Editing an antibody Fv against an Hpt domain protein

The target is an Hpt domain protein from Eubacteriales.

Target sequence: MNVEECYTKIGGSYATAVRLFKTDERIIKYFKIMQKDTNLDVLCKALEQNDYETAFCAAHTLKGLALNMQFTALADEVSALTELLRPREANVNIMPLLSKTKQTYQTTLSYIDTCLESTERRSCCEYER

Starting Fv, numbered sequentially along each chain: VH: QVQLQQSGPRLVRPSQTLSLTCAISGDFKSPFIILWSWIRQSPSRGLEWLGRTISFFQILNDYAVSVKSRITVNPDTSRNQFTLQLNSVTPEDTALYYCARREEFFGDEDDVKEYWGQGTLVTVSS VL: QSALTQPASVSGSPGQSITISCTGTSSDVERLSMVSWYQQHPDKAPKVLLYEVSKRMSGVSSRFSGSKSGNTASLTISGLQAEDQADYHCSSDLLLTEVVFGGGTKLTVL

Structure prediction before any mutation:
């Protein structure tokens, strides 16, 4: 799966992403950094502890990430979740939207993982290092 | 214009901790990604990357395998500083130490900038 | 981790073109898409000339150009000038892996 196909599967804009980031290689570099993102875990843990300030900050960060990377589908869901969390208090609609957002986030990372694996040429395990 | 100024001791005894500071000054934009690195240089090993902090929506650290057990790097945004701590030094840690800052930007114009400190020669000796 | 191999020295006369190679192992082809080139004068910090194989940093002369073929990246300096006498280093950075530097090349302008 190349970068363009990955954006299609994610529900994002490859045309906008490549215009902003210049090359597929640059996008691949940013995909590797995104694999280390912990903001969804922080968000989920904060909500388990009724820490709505931390939850809002994590959601707002995820929104920024999704918008900047042109992950349009994820950005729409995280934006809605961010608005539910903006008051920093309990809301019955938070957990259903969190569940949908988790699924979209995990699917997005799964496609990114597939894209990163297919851009590697050979495992270095075949050569002495 | 961004400038990096290094400070720290030039002589460290074996088994002690080497601590270096890199201060950033100047007028700079908000980059998309910031990489803060420590690199050292010696006649026998040339340029050797030690580690870095990557600032992308969160802070991540990468360390060279050779020093991973002994190194810590920390950004301090409130003081515009970036520090190195290298524990349990030996004479083989004698080198010229550099900090470097790489900034990557979003858009069509200058999309990468990189700045280096002046270098700090550190000697590890009894 | 792999090393990047550079010739120890290269020489040329003013006005000539010279090329400095930076060779990885056969498994390093991906790393060579993210090669940077540095110029280092005596007693000075390295200065980045090129990044991502062939992109020039702002303010760097078009006499400096970069290319890649297979597992080798190359820096070419055309119209060689006395001020080009320096050490030249290549590096490769894929993020979340070790940054690798070449051993360096001393350029002498005769």
């Amino acid at each position: 799966m190349n970068v363009e196909e990955c954006y299609t599967k994610i529900g994002g804009s490859y045309a906008t992403a490549v215009r902003l980031f210049k090359t597929d290689e640059r996008i691949i570099k940013y995909f590797k950094i995104m694999q280390k993102d912990t903001n969804l875990d922080v968000l989920c843990k904060a909500l388990e502890q009724n820490d709505y300030e931390t939850a809002f900050c994590a959601a707002h960060t995820l929104k920024g990430l999704a918008l900047n990377m042109q992950f349009t589908a994820l950005a729409d869901e995280v934006s809605a979740l961010t608005e539910l969390l903006r008051p920093r208090e309990a809301n019955v609609n938070i957990m259903p939207l969190l569940s949908k957002t988790k699924q979209t986030y995990q699917t997005t990372l799964s496609y990114i993982d597939t894209c990163l694996e297919s851009t590697e040429r050979r495992s270095c395990c075949e050569y002495e290092r | 214009q961004v400038q990096l100024q290094q400070s720290g001791p030039r002589l460290v005894r074996p088994s002690q901790t080497l601590s270096l500071t890199c201060a950033i000054s100047g007028d700079f934009k908000s980059p998309f990604i910031i990489l803060w690195s420590w690199i050292r240089q010696s006649p026998s090993r040339g340029l050797e990357w030690l580690g870095r902090t990557i600032s992308f929506f969160q802070i991540l650290n990468d360390y060279a395998v050779s020093v991973k057990s002994r190194i810590t790097v920390n950004p301090d945004t409130s003081r515009n500083q970036f520090t190195l701590q290298l524990n349990s030094v030996t004479p083989e840690d004698t080198a010229l130490y550099y900090c470097a800052r790489r900034e990557e930007f979003f858009g069509d114009e200058d999309d990468v900038k990189e700045y280096w400190g002046q270098g700090t020669l550190v000697t590890v000796s009894s | 981790q792999s090393a990047l191999t550079q010739p120890a020295s290269v020489s040329g006369s003013p006005g000539q073109s010279i090329t400095i190679s930076c060779t990885g192992t056969s498994s390093d082809v991906e790393r060579l898409s993210m090669v940077s080139w540095y110029q280092q004068h005596p007693d000075k910090a390295p200065k980045v000339l090129l990044y991502e194989v062939s992109k020039r940093m702002s303010g760097v002369s078009s006499r400096f150009s970069g290319s890649k073929s297979g597992n080798t990246a190359s820096l070419t300096i055309s119209g060689l000038q006395a001020e080009d006498q320096a050490d030249y280093h290549c590096s490769s950075d894929l993020l979340l892996t070790e940054v690798v530097f070449g051993g360096g090349t001393k350029l002498t302008v005769l």

Nothing here is measured at the bench, and all structures and effects on binding are computed.

The first variant combines VH Gln58Tyr, VL Ser26Met and VL Glu52Trp, and predicted affinity falls. In the starting design, VH Gln58 hydrogen bonds to target Thr38 and the backbone of target Lys36, VL Glu52 forms a salt bridge with target Arg26, and VL Ser26 has no lasting contact. The variant cannot be placed reliably on the target. Losing the salt bridge or adding bulky rings may hurt, but no single edit can be blamed. The starting design remains the incumbent.

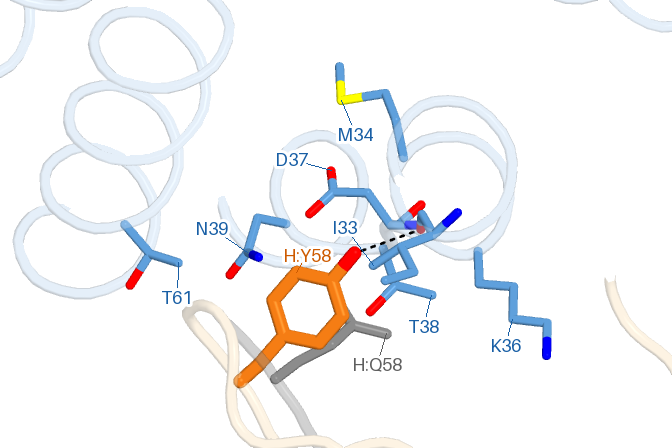
VH Gln58Tyr near target Lys36, Asp37 and Thr38, with the old side chain in gray, the new one in orange and target residues in blue. Dashes in these pictures mark polar contacts in a single prediction; the text goes by what most predictions agree on, which may be fewer bonds.

VL Met34Tyr leaves predicted affinity about level. The methionine rests against target Lys29. The tyrosine keeps that contact, leans on target Glu25 and hydrogen bonds to its backbone, while VL Glu52 gains a salt bridge to target Lys29. These added contacts bring no evident benefit, and the edit is set aside.

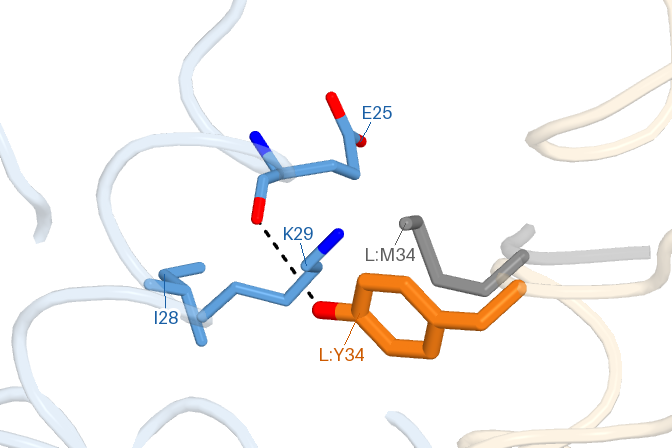
VL Met34Tyr beside target Glu25, Ile28 and Lys29.

Next comes VH Phe32Leu, which is computed to be roughly neutral. The phenylalanine lies against target Phe21, Tyr30 and Asn68, whereas the smaller leucine reaches only Asn68. The aromatic contacts seem dispensable in this setting, but the incumbent keeps its phenylalanine.

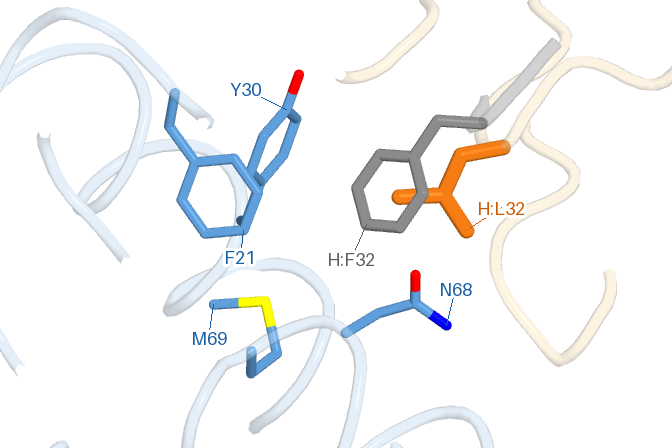
VH Phe32Leu with target Phe21, Tyr30 and Asn68.

With VL Leu96Phe, predicted affinity rises sharply. The leucine touches target Lys32 and Lys36, and the phenylalanine settles against target Ile33 and Lys36. Elsewhere, VH Ile54 now meets target Ile33 and VH Phe56 reaches target Met34 and Met69, although VH Gln58 loses its hydrogen bond to the backbone of target Lys36. The broader ring probably helps both chains sit more snugly on the nonpolar surface around target Ile33. This variant becomes the incumbent.

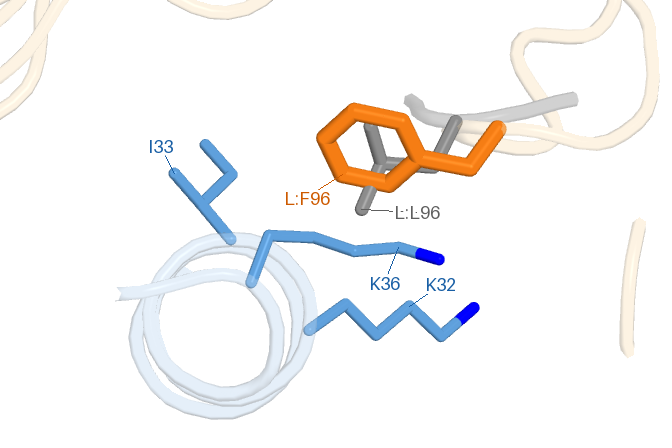
VL Leu96Phe next to target Lys32, Ile33 and Lys36.

VH Phe56Glu brings a large predicted loss. This CDR-H2 phenylalanine sits among target Tyr30, Ile33, Met34, Leu65 and Met69, and with glutamate no dependable binding arrangement emerges. A charged side chain is costly to bury among such hydrophobic neighbors, which is the likely reason. The edit is dropped.

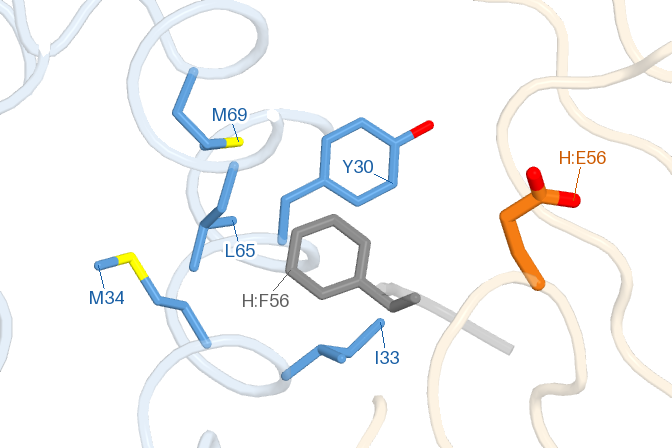
VH Phe56Glu, overlaid on the earlier design's pose, among target Tyr30, Ile33, Met34, Leu65 and Met69.

In CDR-H3, VH Phe106Pro is computed to be favorable. Both residues press against target Leu20 and Phe21, and the proline also reaches target Tyr30. Proline offers a compact nonpolar surface and restricts the backbone, so it may hold the loop in a shape that suits this patch. The edit joins the incumbent.

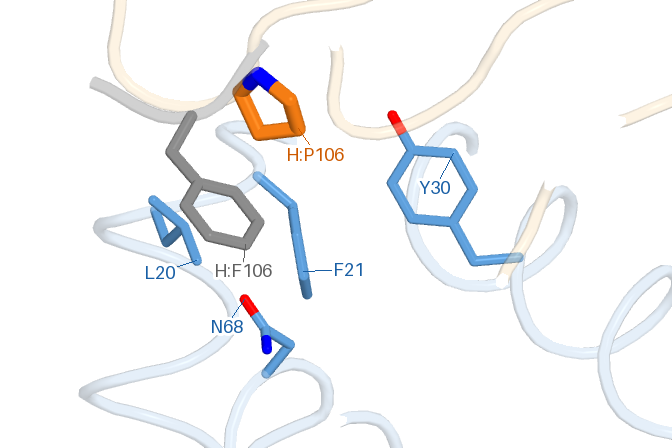
VH Phe106Pro with target Leu20, Phe21 and Tyr30.

In the same loop, VH Glu104Leu makes the modelled interface deteriorate badly. The glutamate forms a salt bridge with target Lys29 and a hydrogen bond with target Tyr30. Leucine can supply neither, which plausibly explains why the variant's placement becomes uncertain. The incumbent stands.

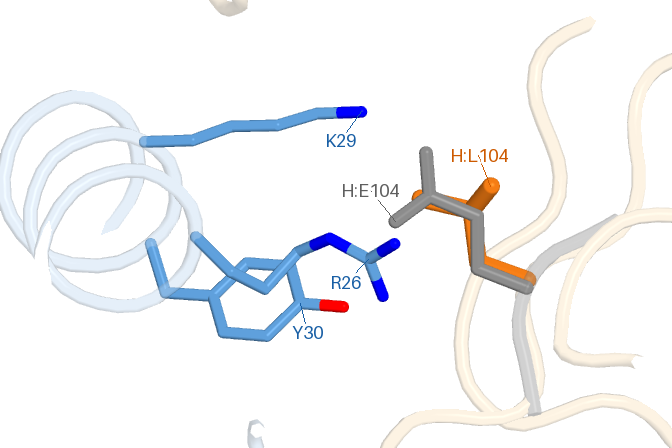
VH Glu104Leu, overlaid on the earlier design's pose, near target Arg26, Lys29 and Tyr30.

Pairing VL Lys55Gln with VL Leu95Ile gives a predicted gain. VL Lys55 holds a positive charge close to target Arg26, while the neutral glutamine just grazes target Lys22. At VL position 95, isoleucine keeps the leucine's contacts with target Lys29 and Ile33 and adds target Lys32. VH Asp111 also gains a salt bridge to target Lys22, and target Tyr30 now touches VH Phe56 instead of VH Pro106. Less repulsion and better packing could each contribute, and both edits are carried forward.

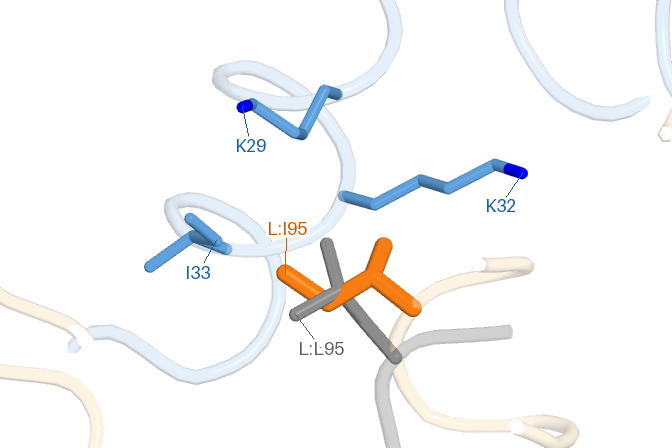
VL Leu95Ile beside target Lys29, Lys32 and Ile33.

VH Phe32Leu returns alongside VL Glu98Trp, and predicted affinity falls steeply. The leucine again keeps target Asn68 and gives up target Phe21 and Tyr30. VL Glu98 has no consistent partner, and the tryptophan only brushes target Cys125. The Fv shifts on the target, and VL Ile95 loses touch with target Lys32. Since the leucine alone is neutral in the starting design, suspicion falls on the tryptophan or the combination, though the background has also changed. Neither edit is kept.

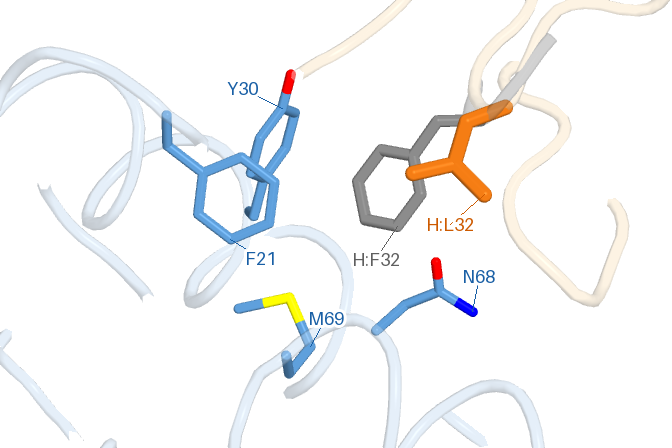
VH Phe32Leu near target Phe21, Tyr30, Asn68 and Met69.

A variant with VH Asp111Asn, VH Val112Tyr and VL Ser26Asn is computed to be unfavorable. VH Asp111 forms salt bridges with target Lys22 and Arg26, while its uncharged replacement only skims Arg26. VH Val112 has a faint contact with that arginine, which the tyrosine lacks. VL Asn26, unlike the serine, meets target Tyr127 through packing and a backbone hydrogen bond. The lost charge pairing probably outweighs this addition, although the edits are not separated. The incumbent is unchanged.

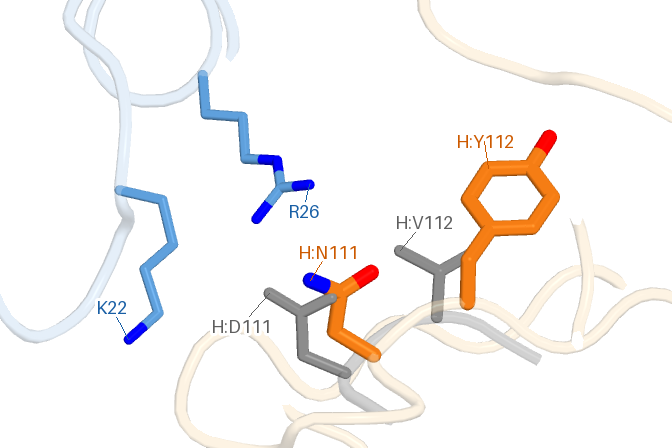
VH Asp111Asn and VH Val112Tyr with target Lys22 and Arg26.

VH Phe56Met and VH Glu104Ile together produce a heavy predicted loss. They remove the ring lying against target Tyr30, Ile33, Leu65 and Met69 and the carboxylate that engages target Lys29 and Tyr30. The resulting complex is too uncertain to read new contacts from. Either edit could be responsible, since both positions also fare poorly when changed alone to other residues, and both are discarded.

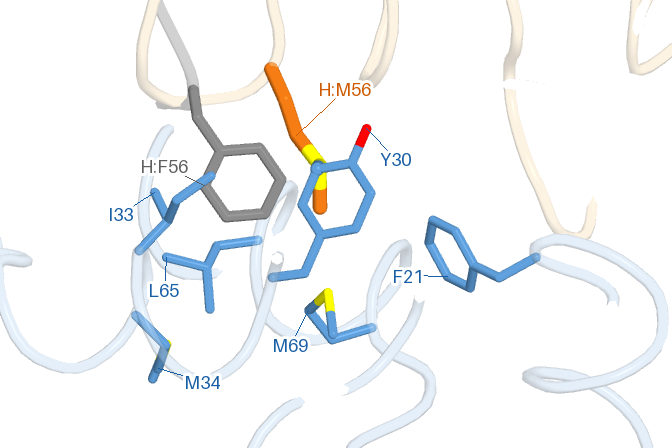
VH Phe56Met among target Tyr30, Ile33, Met34, Leu65 and Met69.

With VH Ile54Trp and VH Leu60Gln, the modelled interface deteriorates severely. The tryptophan touches target Ile33 as the isoleucine does, but the glutamine gives up the leucine's contact with target Lys36. The rest of CDR-H2 loosens: VH Phe56 leaves target Leu65, VH Phe57 loses a backbone hydrogen bond to target Asn39, and VH Gln58 lifts off target Asp37. VL Glu30 also ends up near the like charge of target Glu120. Extra bulk, the missing leucine or both may unseat the loop. The incumbent holds.

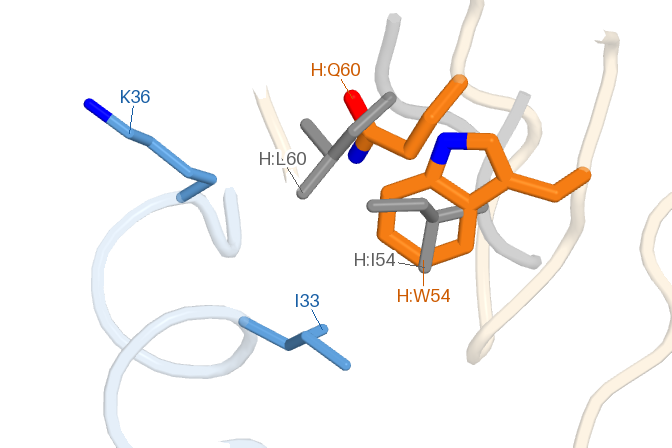
VH Ile54Trp and VH Leu60Gln beside target Ile33 and Lys36.

The next variant carries VH Ile33Leu, VL Glu30Gly and VL Met34Tyr, and predicted affinity rises. At VH position 33, the contact moves from target Tyr30 to target Ile33. The glycine gives up the glutamate's hydrogen bond to target Ser123 and finds no new partner. VL Met34 by now only grazes target Glu25 and Lys29, whereas the tyrosine rests on Glu25 and hydrogen bonds to its backbone. That tyrosine is neutral alone in the starting design, so the contacts do not settle where the gain comes from. All three edits enter the incumbent.

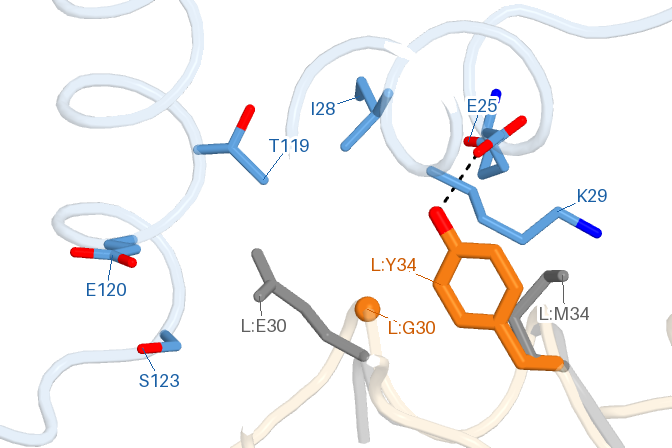
VL Met34Tyr and VL Glu30Gly near target Glu25, Lys29, Glu120 and Ser123.

VH Gln58Ser makes little difference to predicted affinity. The glutamine lies against target Asp37 and hydrogen bonds to target Thr38 and to the target backbone at Lys36 and Thr38. The serine hydrogen bonds to Asp37 instead, and VH Phe56 regains target Met34. The new contacts may offset those lost, and the incumbent keeps its glutamine.

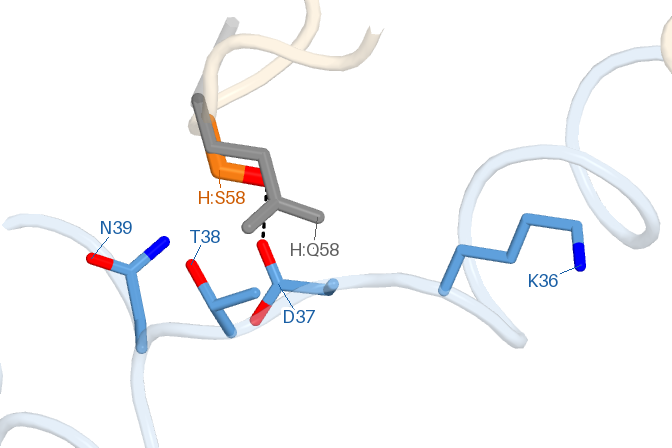
VH Gln58Ser with target Lys36, Asp37, Thr38 and Asn39.

The best design is therefore the incumbent carrying VH Ile33Leu and Phe106Pro with VL Glu30Gly, Met34Tyr, Lys55Gln, Leu95Ile and Leu96Phe. It shows a large predicted gain over the start, and its interface is modelled with confidence.

Final Fv: VH: QVQLQQSGPRLVRPSQTLSLTCAISGDFKSPFLILWSWIRQSPSRGLEWLGRTISFFQILNDYAVSVKSRITVNPDTSRNQFTLQLNSVTPEDTALYYCARREEFPGDEDDVKEYWGQGTLVTVSS VL: QSALTQPASVSGSPGQSITISCTGTSSDVGRLSYVSWYQQHPDKAPKVLLYEVSQRMSGVSSRFSGSKSGNTASLTISGLQAEDQADYHCSSDLIFTEVVFGGGTKLTVL

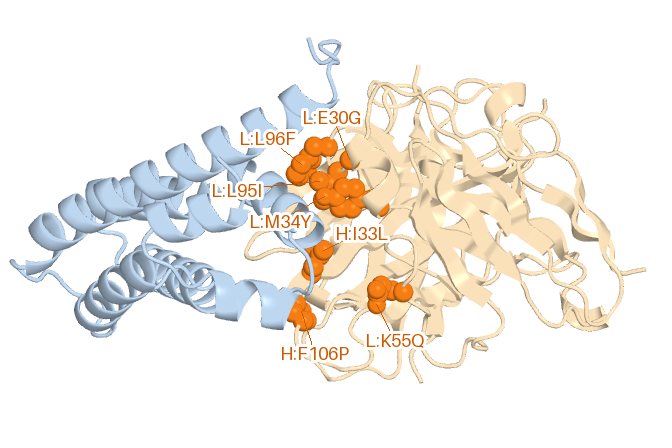
The whole final complex, with the target in pale blue, the binder in pale orange and side chains that differ from the start as orange spheres.

Against this target, the predictions favor a hydrophobic center covering target Tyr30, Ile33 and Leu65. The clearest evidence supports aromatic rings at VH Phe56 and VL Phe96, which are accompanied by VH Phe57 and the aliphatic VH Leu33, VH Ile54, VH Leu60 and VL Ile95. Over target Leu20 and Phe21, the compact VH Pro106 is preferred to phenylalanine.

Around that center, the predictions favor acids facing the target's basic residues: VH Glu104 for target Lys29 and, on the evidence of combined edits only, VH Asp111 for target Lys22 and Arg26 and VL Glu52 for that same arginine. There is some freedom at VH position 58, which accepts serine, and at VH position 32, which accepts leucine in the starting design. The changes to avoid are a negative charge in the hydrophobic center and a nonpolar replacement for VH Glu104, followed more tentatively by a positive charge beside target Arg26 and tryptophan at VH position 54 or VL positions 52 and 98.